# Nanobody substitutions against the ribosomal processing cysteine protease Prp from Desulfitibacter

Target Prp sequence: MVIVKIIFKDKDNKEIVGFQIEGHAHFSQKGQDIVCSAVSVLAQTTIIGLGKYLCESSFNYSIKDGYLDCKLQNKLTSDENKAAQILLTTMYLGIQSIEESYASHVRILKEV

Starting nanobody sequence: EVQLVESGGGLVQAGGSLRLSCVASGISIKYRIMAWYRQPPGNERDWVATILGSRGNYADSVKGRFTVSRDNAKNTLYLQMNSLEPEDTATYYCWDAMFDIWGQGTLVTVSS

The predicted pose of the binder on its target:
Amino acid sequence: MVIVKIIFKDKDNKEIVGFQIEGHAHFSQKGQDIVCSAVSVLAQTTIIGLGKYLCESSFNYSIKDGYLDCKLQNKLTSDENKAAQILLTTMYLGIQSIEESYASHVRILKEV
Amino acid sequence: EVQLVESGGGLVQAGGSLRLSCVASGISIKYRIMAWYRQPPGNERDWVATILGSRGNYADSVKGRFTVSRDNAKNTLYLQMNSLEPEDTATYYCWDAMFDIWGQGTLVTVSS
């Protein structure tokens, strides 16, 4: 099972400020490797996009086998925040779509 | 077929320098999150460095001594290793995070 933690700025769950993804094993069963790969590609592509549009001081990330995290720092410019919200919200929507079809394989947790 | 091929390992005296190369084929490394790991003899594989764009992140044990970089025109990832110590003796691997692809490794031996 893949656990996706979405970190919101406030209790309204509108502005995303970070995420963590963990808790997958090498799946030998057909279909499970595809779900883990889809979530991983969405998250990594989001981090790549953040690296293109945000400066180094605007976010931090870590990527290891079975673990990804990403967190926005304070003091993003208005343009950086717009880009970050588009990228992070797009990732979240994609992961939600996967969870809806594969709820036994992906679980989204929301935090503030 | 995606392949990563490391080279540049060898025997070096403590205090010396080496530059490792990882040539990629079947993918473009531009924009990719890539990393170097090392496996000391008889030990587990340890994270060394990760690169996103031109931004490098480093394990504490190598910070200030090692530099990760890439040459997109040559599709090659580099690890510059300075001030080598016997504890740096390991097989060094490059890793593509998106496809979870590993190279075959290149051996670095640091003698006192």
């Amino acid at each position: 099972m893949v656990i996706v933690k979405i970190i919101f700025k406030d209790k309204d769950n509108k502005e995303i400020v970070g995420f963590q993804i963990e808790g997958h094993a090498h799946f030998s069963q057909k279909g499970q490797d595809i779900v883990c790969s889809a979530v991983s590609v969405l998250a990594q592509t989001t981090i790549i996009g953040l690296g293109k549009y945000l400066c180094e001081s605007s976010f931090n990330y870590s990527i290891k086998d079975g673990y990804l995290d990403c967190k926005l720092q304070n003091k993003l410019t208005s343009d950086e925040n717009k880009a970050a919200q588009i990228l992070l919200t797009t990732m979240y929507l994609g992961i939600q779509s996967i969870e809806e079809s594969y709820a036994s394989h992906v679980r989204i947790l929301k935090e503030v | 077929e995606v392949q990563l091929v490391e080279s540049g390992g060898g025997l070096v005296q403590a205090g010396g320098s080496l530059r490792l190369s990882c040539v990629a084929s079947g993918i473009s490394i531009k924009y990719r999150i890539m990393a170097w790991y090392r496996q000391p003899p008889g030990n587990e594989r340890d994270w060394v460095a990760t690169i996103l764009g031109s931004r490098g992140n480093y394990a504490d044990s190598v910070k200030g001594r090692f530099t990760v970089s890439r040459d997109n025109a040559k599709n090659t990832l580099y690890l510059q290793m300075n001030s080598l110590e016997p504890e740096d003796t390991a097989t060094y691997y490059c890793w593509d995070a998106m496809f979870d692809i590993w190279g075959q490794g290149t051996l670095v031996t640091v003698s006192s």

Residues are numbered sequentially along each chain, not by an antibody scheme. All structures and effects on binding described here came from computation, and none was measured.

The site on Prp comprised a helical face bearing Q44, I47 and I48, a neighbouring strand running from F59 to K64, and the flanking acidic residues E56 and D65. The starting nanobody met the helix and strand with I33 of CDR1 and with T50, L52 and R55 of CDR2. In CDR3, W95 rested on target I63, the backbones of A97 and M98 hydrogen-bonded to target Q44, and D100 lay near the like-charged target D65.

## 1. Y31->F, L52->D and N57->D

In the starting design, binder L52 packed against target I48, F59 and Y61, while binder Y31 grazed target I48 and K52, and binder N57 grazed target Y61. With all three replaced, computed binding went down sharply, and no reliable complex could be modelled. Placing a carboxylate on a hydrophobic patch at position 52 was a plausible cause, although the substitutions were not separated.

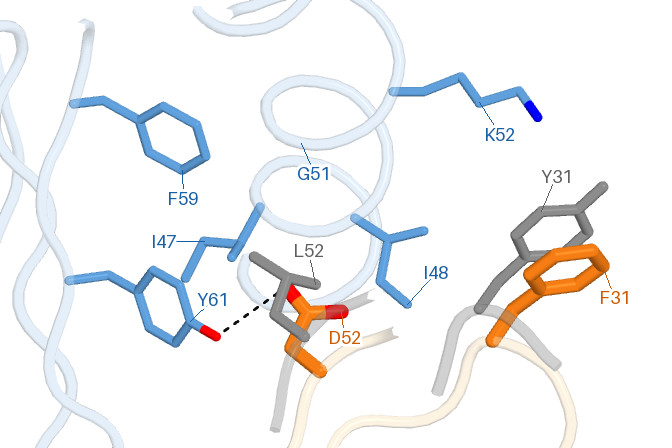
L52->D and Y31->F near target I48, F59 and Y61, with old side chains in gray, new ones in orange and target residues in blue. In every panel, a dashed line is a polar contact in that particular model; the description keeps to bonds found in a majority of the models.

## 2. F99->I

Binder F99, in CDR3, had no persistent contact with the target. Predicted binding was essentially unchanged by isoleucine, and the starting design was retained. I99 also made no lasting contact, which probably explained the tolerance, although binder W95 picked up a contact with target D65.

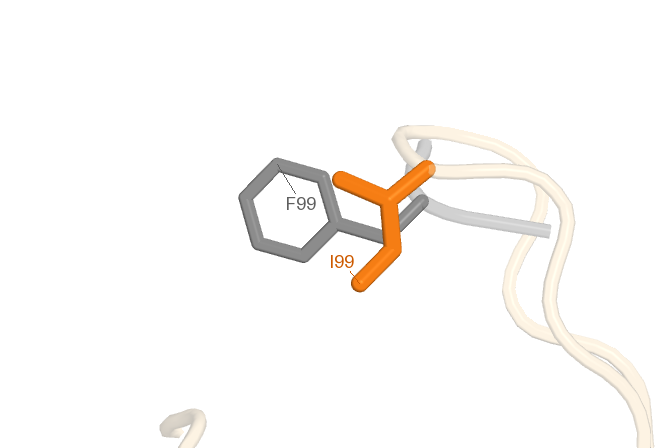
F99->I, with no target residue close enough to be drawn.

## 3. M98->H

Binder M98 lay against target Q44 and hydrogen-bonded to it through the backbone. The histidine variant was predicted to bind much worse. H98 kept the hydrogen bond but packed on target V41 instead, and several contacts were gained elsewhere. A rigid ring may have fitted poorly beside the helix, but the contacts did not account for so large a drop.

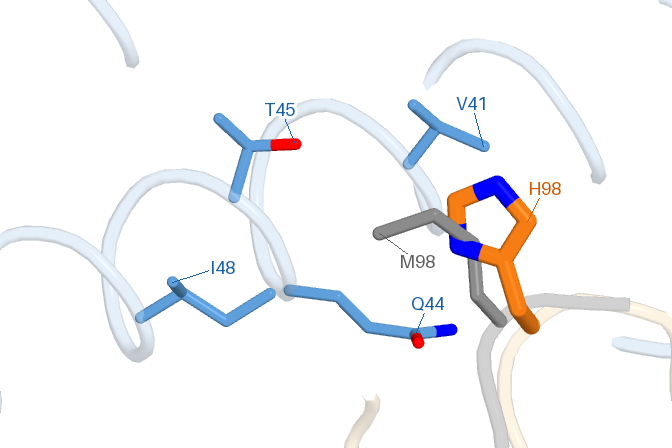
M98->H beside target V41, Q44, T45 and I48.

## 4. I33->G

Binder I33 packed against three target isoleucines, I47, I48 and I63. Removing its side chain gave a predicted gain, and this variant became the best design so far.

The nanobody shifted, and the G33 backbone hydrogen-bonded to target Q44, while the M98 backbone lost its bond to that residue. Binder Y31 now packed on target I48. Two framework residues also engaged: Y37 bonded to the backbone of target D65, and W47 lay against target K64. Binder T50 gave up its packing on target Y61, as did L52 on target F59. The isoleucine had probably acted as a spacer, holding the nanobody away from a better overall fit.

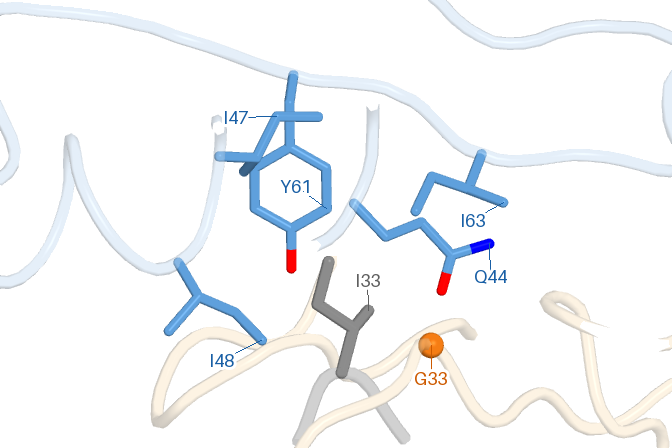
I33->G facing target Q44, I47, I48 and I63.

## 5. T50->I, R55->N and F99->L

In the G33 design, binder T50 hydrogen-bonded to the backbone of target I63, and binder F99 touched target S37. Binder R55 packed along target E56, F59 and Y61 and formed hydrogen bonds with all three. The triple substitution produced a large predicted loss, with no dependable binding pose. Isoleucine lacks the threonine hydroxyl and asparagine lacks the reach and charge of arginine, so either could have disrupted the contacts along the strand.

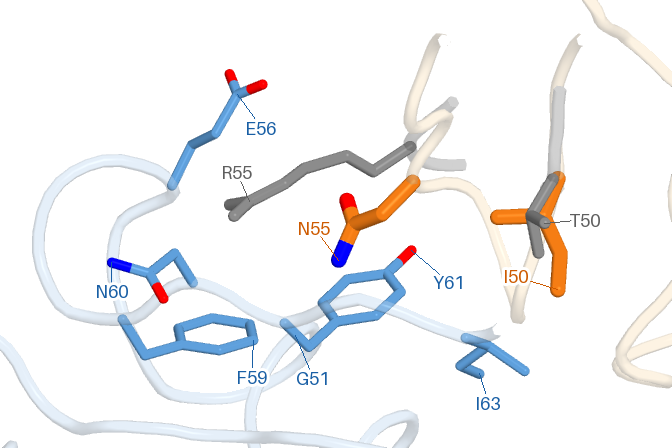
R55->N and T50->I near target E56, F59, Y61 and I63.

## 6. G33->T

Binder G33 contacted the target through its backbone hydrogen bond to Q44. With threonine there, predicted binding was far weaker. T33 packed on target I63, but the bond to Q44 disappeared, and binder L52 lost contact with target Q44 and I63. Some contacts of the starting design returned, suggesting that even a small side chain undid the fit that glycine allowed.

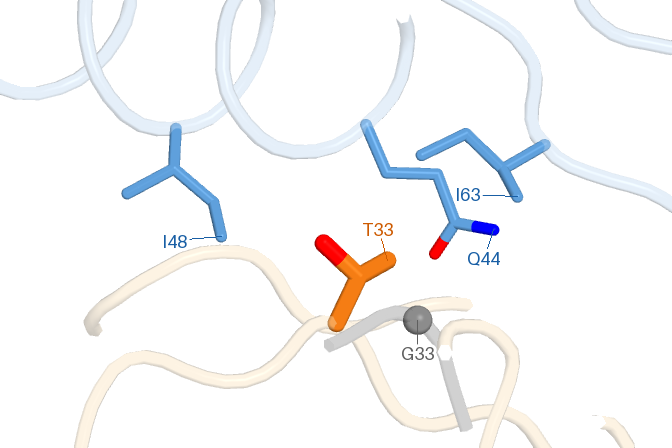
G33->T beside target Q44, I48 and I63.

## 7. L52->M, G53->F and W95->F

Binder L52 packed on target Q44, I47, I48, Y61 and I63, and its backbone bonded to Y61. Binder G53 only brushed target I48, and binder W95 covered target I63, K64 and D65. Together, the substitutions were expected to hurt binding severely.

The pose moved: M52 kept target Q44, I47 and I63, F53 took over target I47, I48 and Y61, and F95 left the strand for target A25. Binder R55 and N57 lost hydrogen bonds. The added bulk in CDR2 or the smaller ring in CDR3 may have displaced the nanobody.

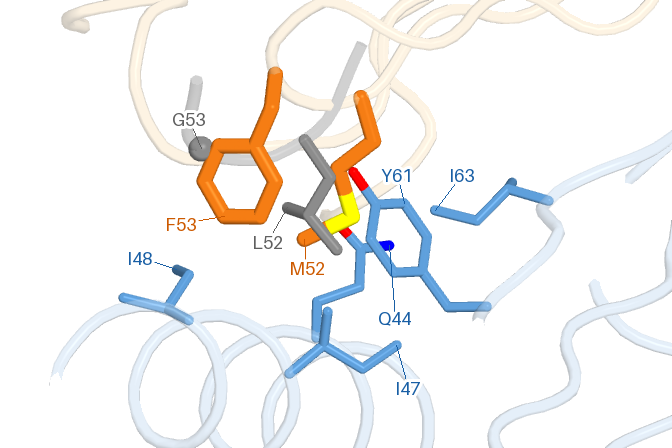
L52->M and G53->F against target I47, I48, Y61 and I63.

## 8. G56->Y

Binder G56, in CDR2, made only marginal contact with target Y61. Computed binding fell steeply with tyrosine. The ring added no appreciable contact, while binder Y31 left target I48 and binder R55 lost its bond to the backbone of target E56. Glycine may have permitted a loop conformation that tyrosine could not readily adopt.

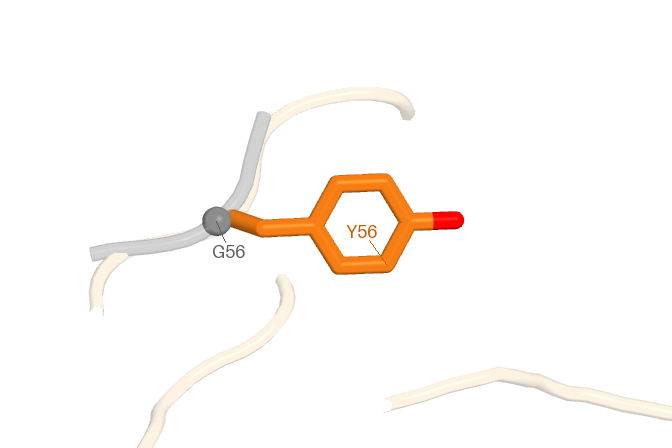
G56->Y, with no target residue near enough to be shown.

## 9. L52->Y

Binder L52 bridged the helix and strand, touching target Q44, I47, I48, Y61 and I63. The tyrosine variant was predicted to bind far worse and yielded no trustworthy pose. The space was probably too confined for a large ring with a polar tip.

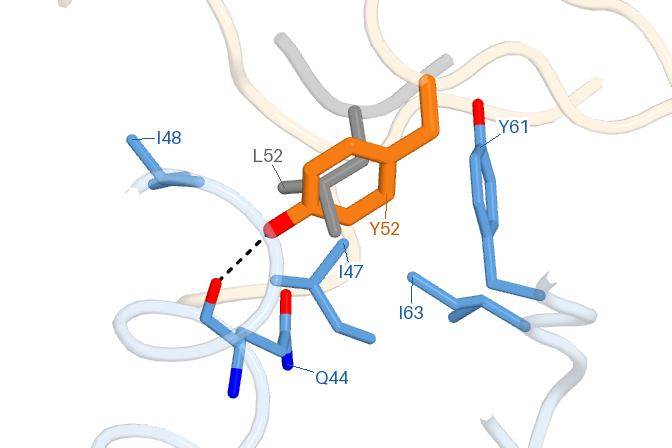
L52->Y among target Q44, I47, I48, Y61 and I63.

## 10. G53->L, S54->K and F99->I

Binder G53 skimmed target I48, binder S54 had no stable contact, and binder F99 rested on target S37. Computed binding went up, and all three substitutions were carried forward in the new best design so far.

L53 packed on target I48, F59 and Y61, and its backbone hydrogen-bonded to Y61, a bond that binder L52 gave up. L52 also left target Q44, and binder R55 lost its bond to the backbone of target E56. K54 made no lasting contact, and I99 only grazed target G31 and S37. Coverage of the hydrophobic patch by L53 was the likeliest source of the gain, though no variant isolated it.

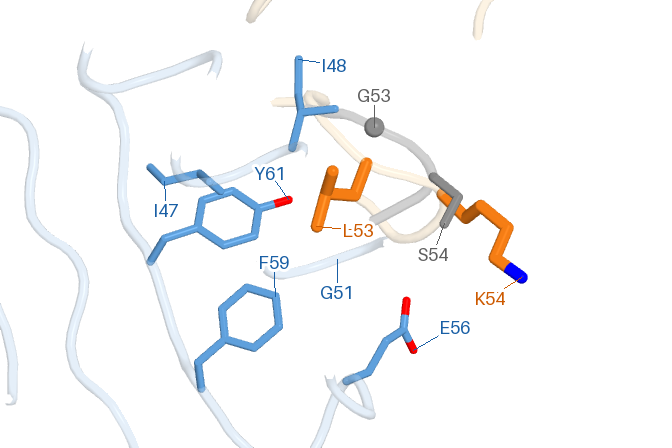
G53->L and S54->K near target I48, E56, F59 and Y61.

## 11. N57->K

Binder N57 made only slight contact with target Y61. Predicted binding was stronger with lysine, and this variant became the best design so far. K57 packed on target Y61 and hydrogen-bonded to target N60. Its length probably suited the strand, since the methylene groups could lie against the aromatic ring while the amine reached a polar partner.

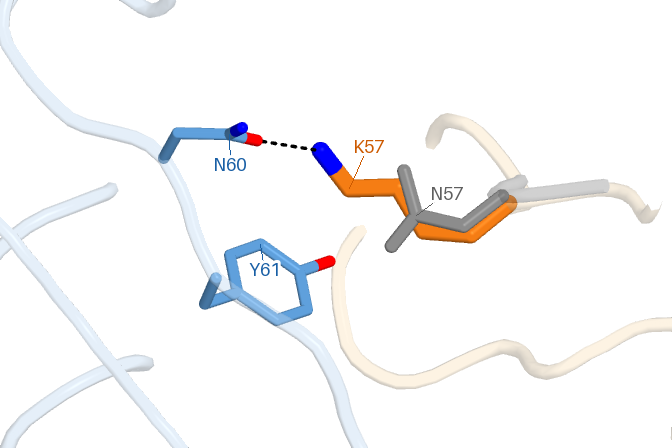
N57->K alongside target N60 and Y61.

## 12. L52->V

Binder L52 now packed on target I47, I48, Y61 and I63. Shortening it to valine gave a predicted loss. V52 reached only target I48 and Y61. Binder L53 moved toward target G51 and K52, losing target F59 and its bond to Y61, and binder G33 lost its bond to target Q44. Valine was apparently too short to span the helix and strand.

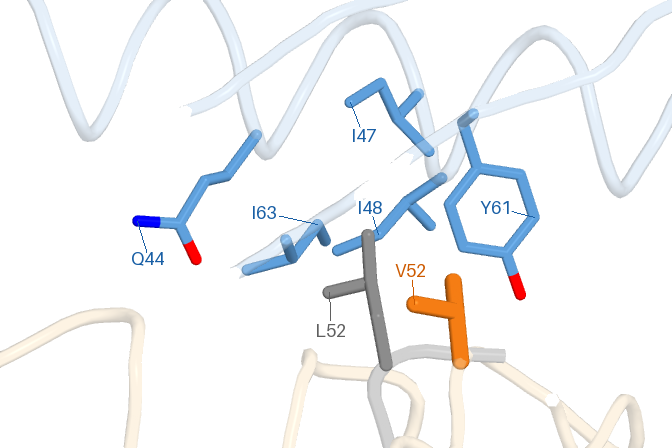
L52->V facing target I47, I48, Y61 and I63.

## 13. T50->K, L52->T and I101->V

Binder T50 packed on target I63 and bonded to its backbone, L52 occupied the adjacent hydrophobic patch, and I101 had no consistent target contact. The combination was expected to hurt binding greatly, and no credible pose emerged. A long, charged residue at 50 and a short, polar one at 52 both seemed ill suited to this surface, but their effects could not be distinguished.

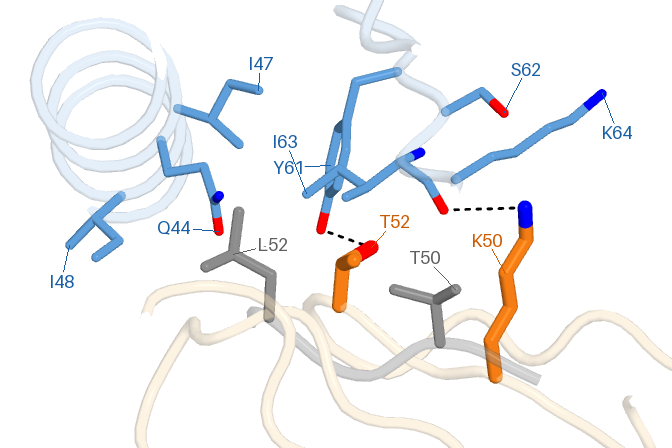
L52->T and T50->K near target I47, I48, Y61 and I63.

## 14. G33->H

In the best design so far, binder G33 still hydrogen-bonded to target Q44 through its backbone. Histidine caused a large predicted loss. H33 bonded to Q44 and packed on target Q44, I47, I48 and I63, but the nanobody shifted. Binder L52 lost target I63, and binder L53 lost target I48 and F59. The ring appeared to gain its contacts at the expense of the two leucines.

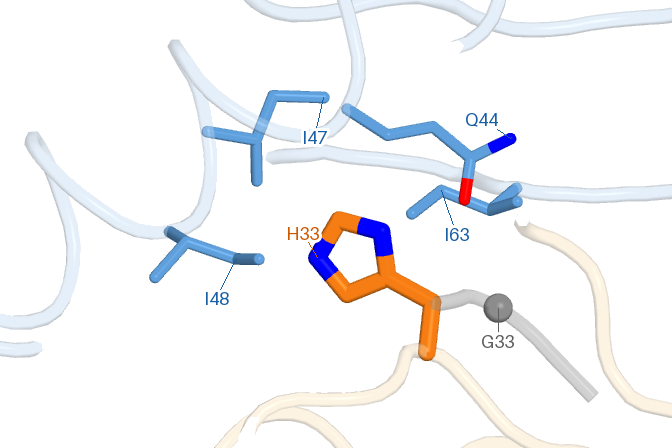
G33->H against target Q44, I47, I48 and I63.

## 15. M98->S

Binder M98 packed on target V41 and Q44. Serine left computed binding about level and was not carried forward. S98 hydrogen-bonded to target Q44 and, through its backbone, to target S37. The binder A97 backbone gained a bond to target S40, and binder L52 regained target Q44. These contacts probably offset the lost methionine packing on this partly polar stretch of helix.

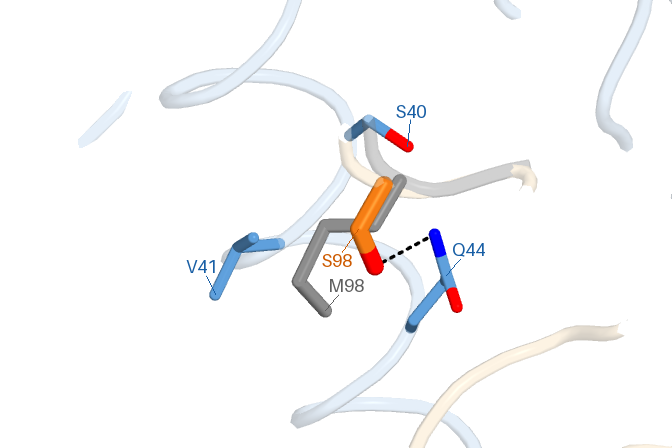
M98->S beside target S40, V41 and Q44.

## 16. G33->N

Asparagine replaced binder G33, whose backbone bonded to target Q44. The variant was predicted to bind worse. N33 hydrogen-bonded to Q44 and packed on target I48 and I63, yet the pose changed and binder L52 and L53 lost the same contacts as with histidine. A bond to Q44 seemed insufficient when the neighbouring leucines were displaced.

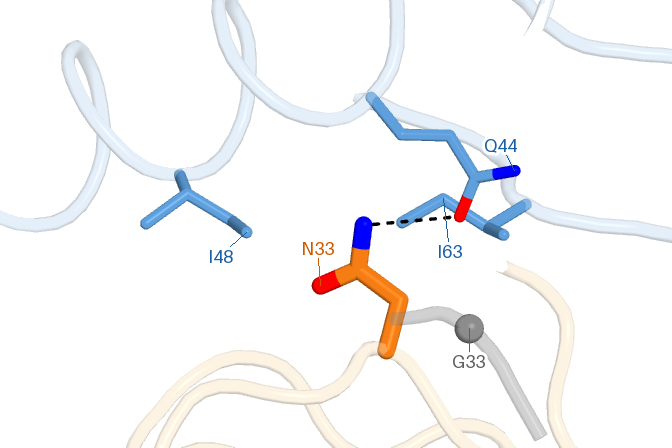
G33->N near target Q44, I48 and I63.

## 17. G33->I

This substitution restored the starting residue in place of binder G33, the backbone partner of target Q44. Predicted binding was weaker. I33 again packed on target I47, I48 and I63, but the pose shifted. Binder Y37 and T50 lost their bonds to the target backbone, and binder W47 left target K64. The earlier advantage of glycine thus persisted after CDR2 had changed, probably because it allowed these contacts to form.

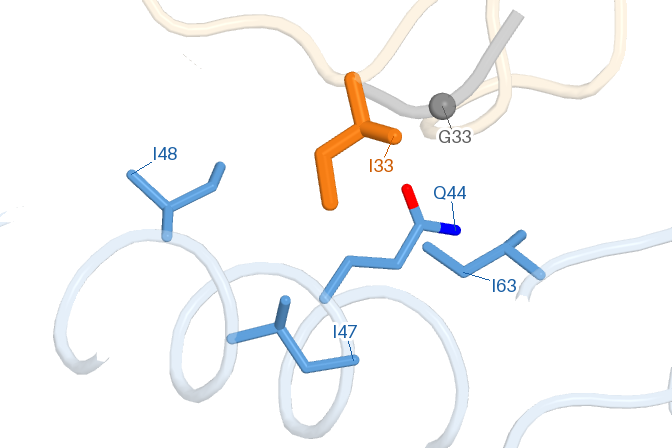
G33->I facing target Q44, I47, I48 and I63.

## Final design and preferences of the site

Variant 11 was the best overall, carrying I33->G, G53->L, S54->K, N57->K and F99->I. It was predicted to bind far better than the starting nanobody, and its interface was modelled with confidence.

Final nanobody sequence: EVQLVESGGGLVQAGGSLRLSCVASGISIKYRGMAWYRQPPGNERDWVATILLKRGKYADSVKGRFTVSRDNAKNTLYLQMNSLEPEDTATYYCWDAMIDIWGQGTLVTVSS

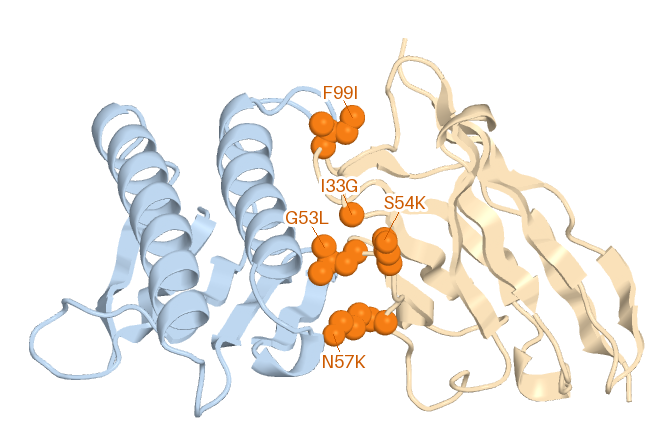
The final complex, with the target in pale blue, the binder in pale orange and side chains that differ from the start as orange spheres.

The predictions favored aliphatic packing on the target patch formed by I47, I48, F59, Y61 and I63, supplied by leucines at binder positions 52 and 53. At 52, valine appeared too short and tyrosine too large, while the evidence for L53 came from a combined substitution. Beside them, glycine at binder position 33 bonded to target Q44 and outperformed all four alternatives, even those with more contacts of their own.

Around this core, the favored design placed lysine at binder position 57 against target N60 and Y61, and formed a salt bridge between binder R55 and target E56. Binder T50 and Y37 bonded to the target backbone at I63 and D65, while the binder tryptophans W47, W95 and W102 together covered target I63 to D65. Apart from position 57, none of these was tested alone. Binder position 98 accepted methionine or serine, and 99 accepted phenylalanine or isoleucine, with the I99 backbone bonding to that of target G31 in the final model. Binder D100 remained near the like-charged target D65 and was never varied.

The predictions argued against a side chain at binder position 33, tyrosine in place of G56 and histidine at 98. Less directly, they also disfavored polar or charged residues at 52, where the target presented its most hydrophobic surface.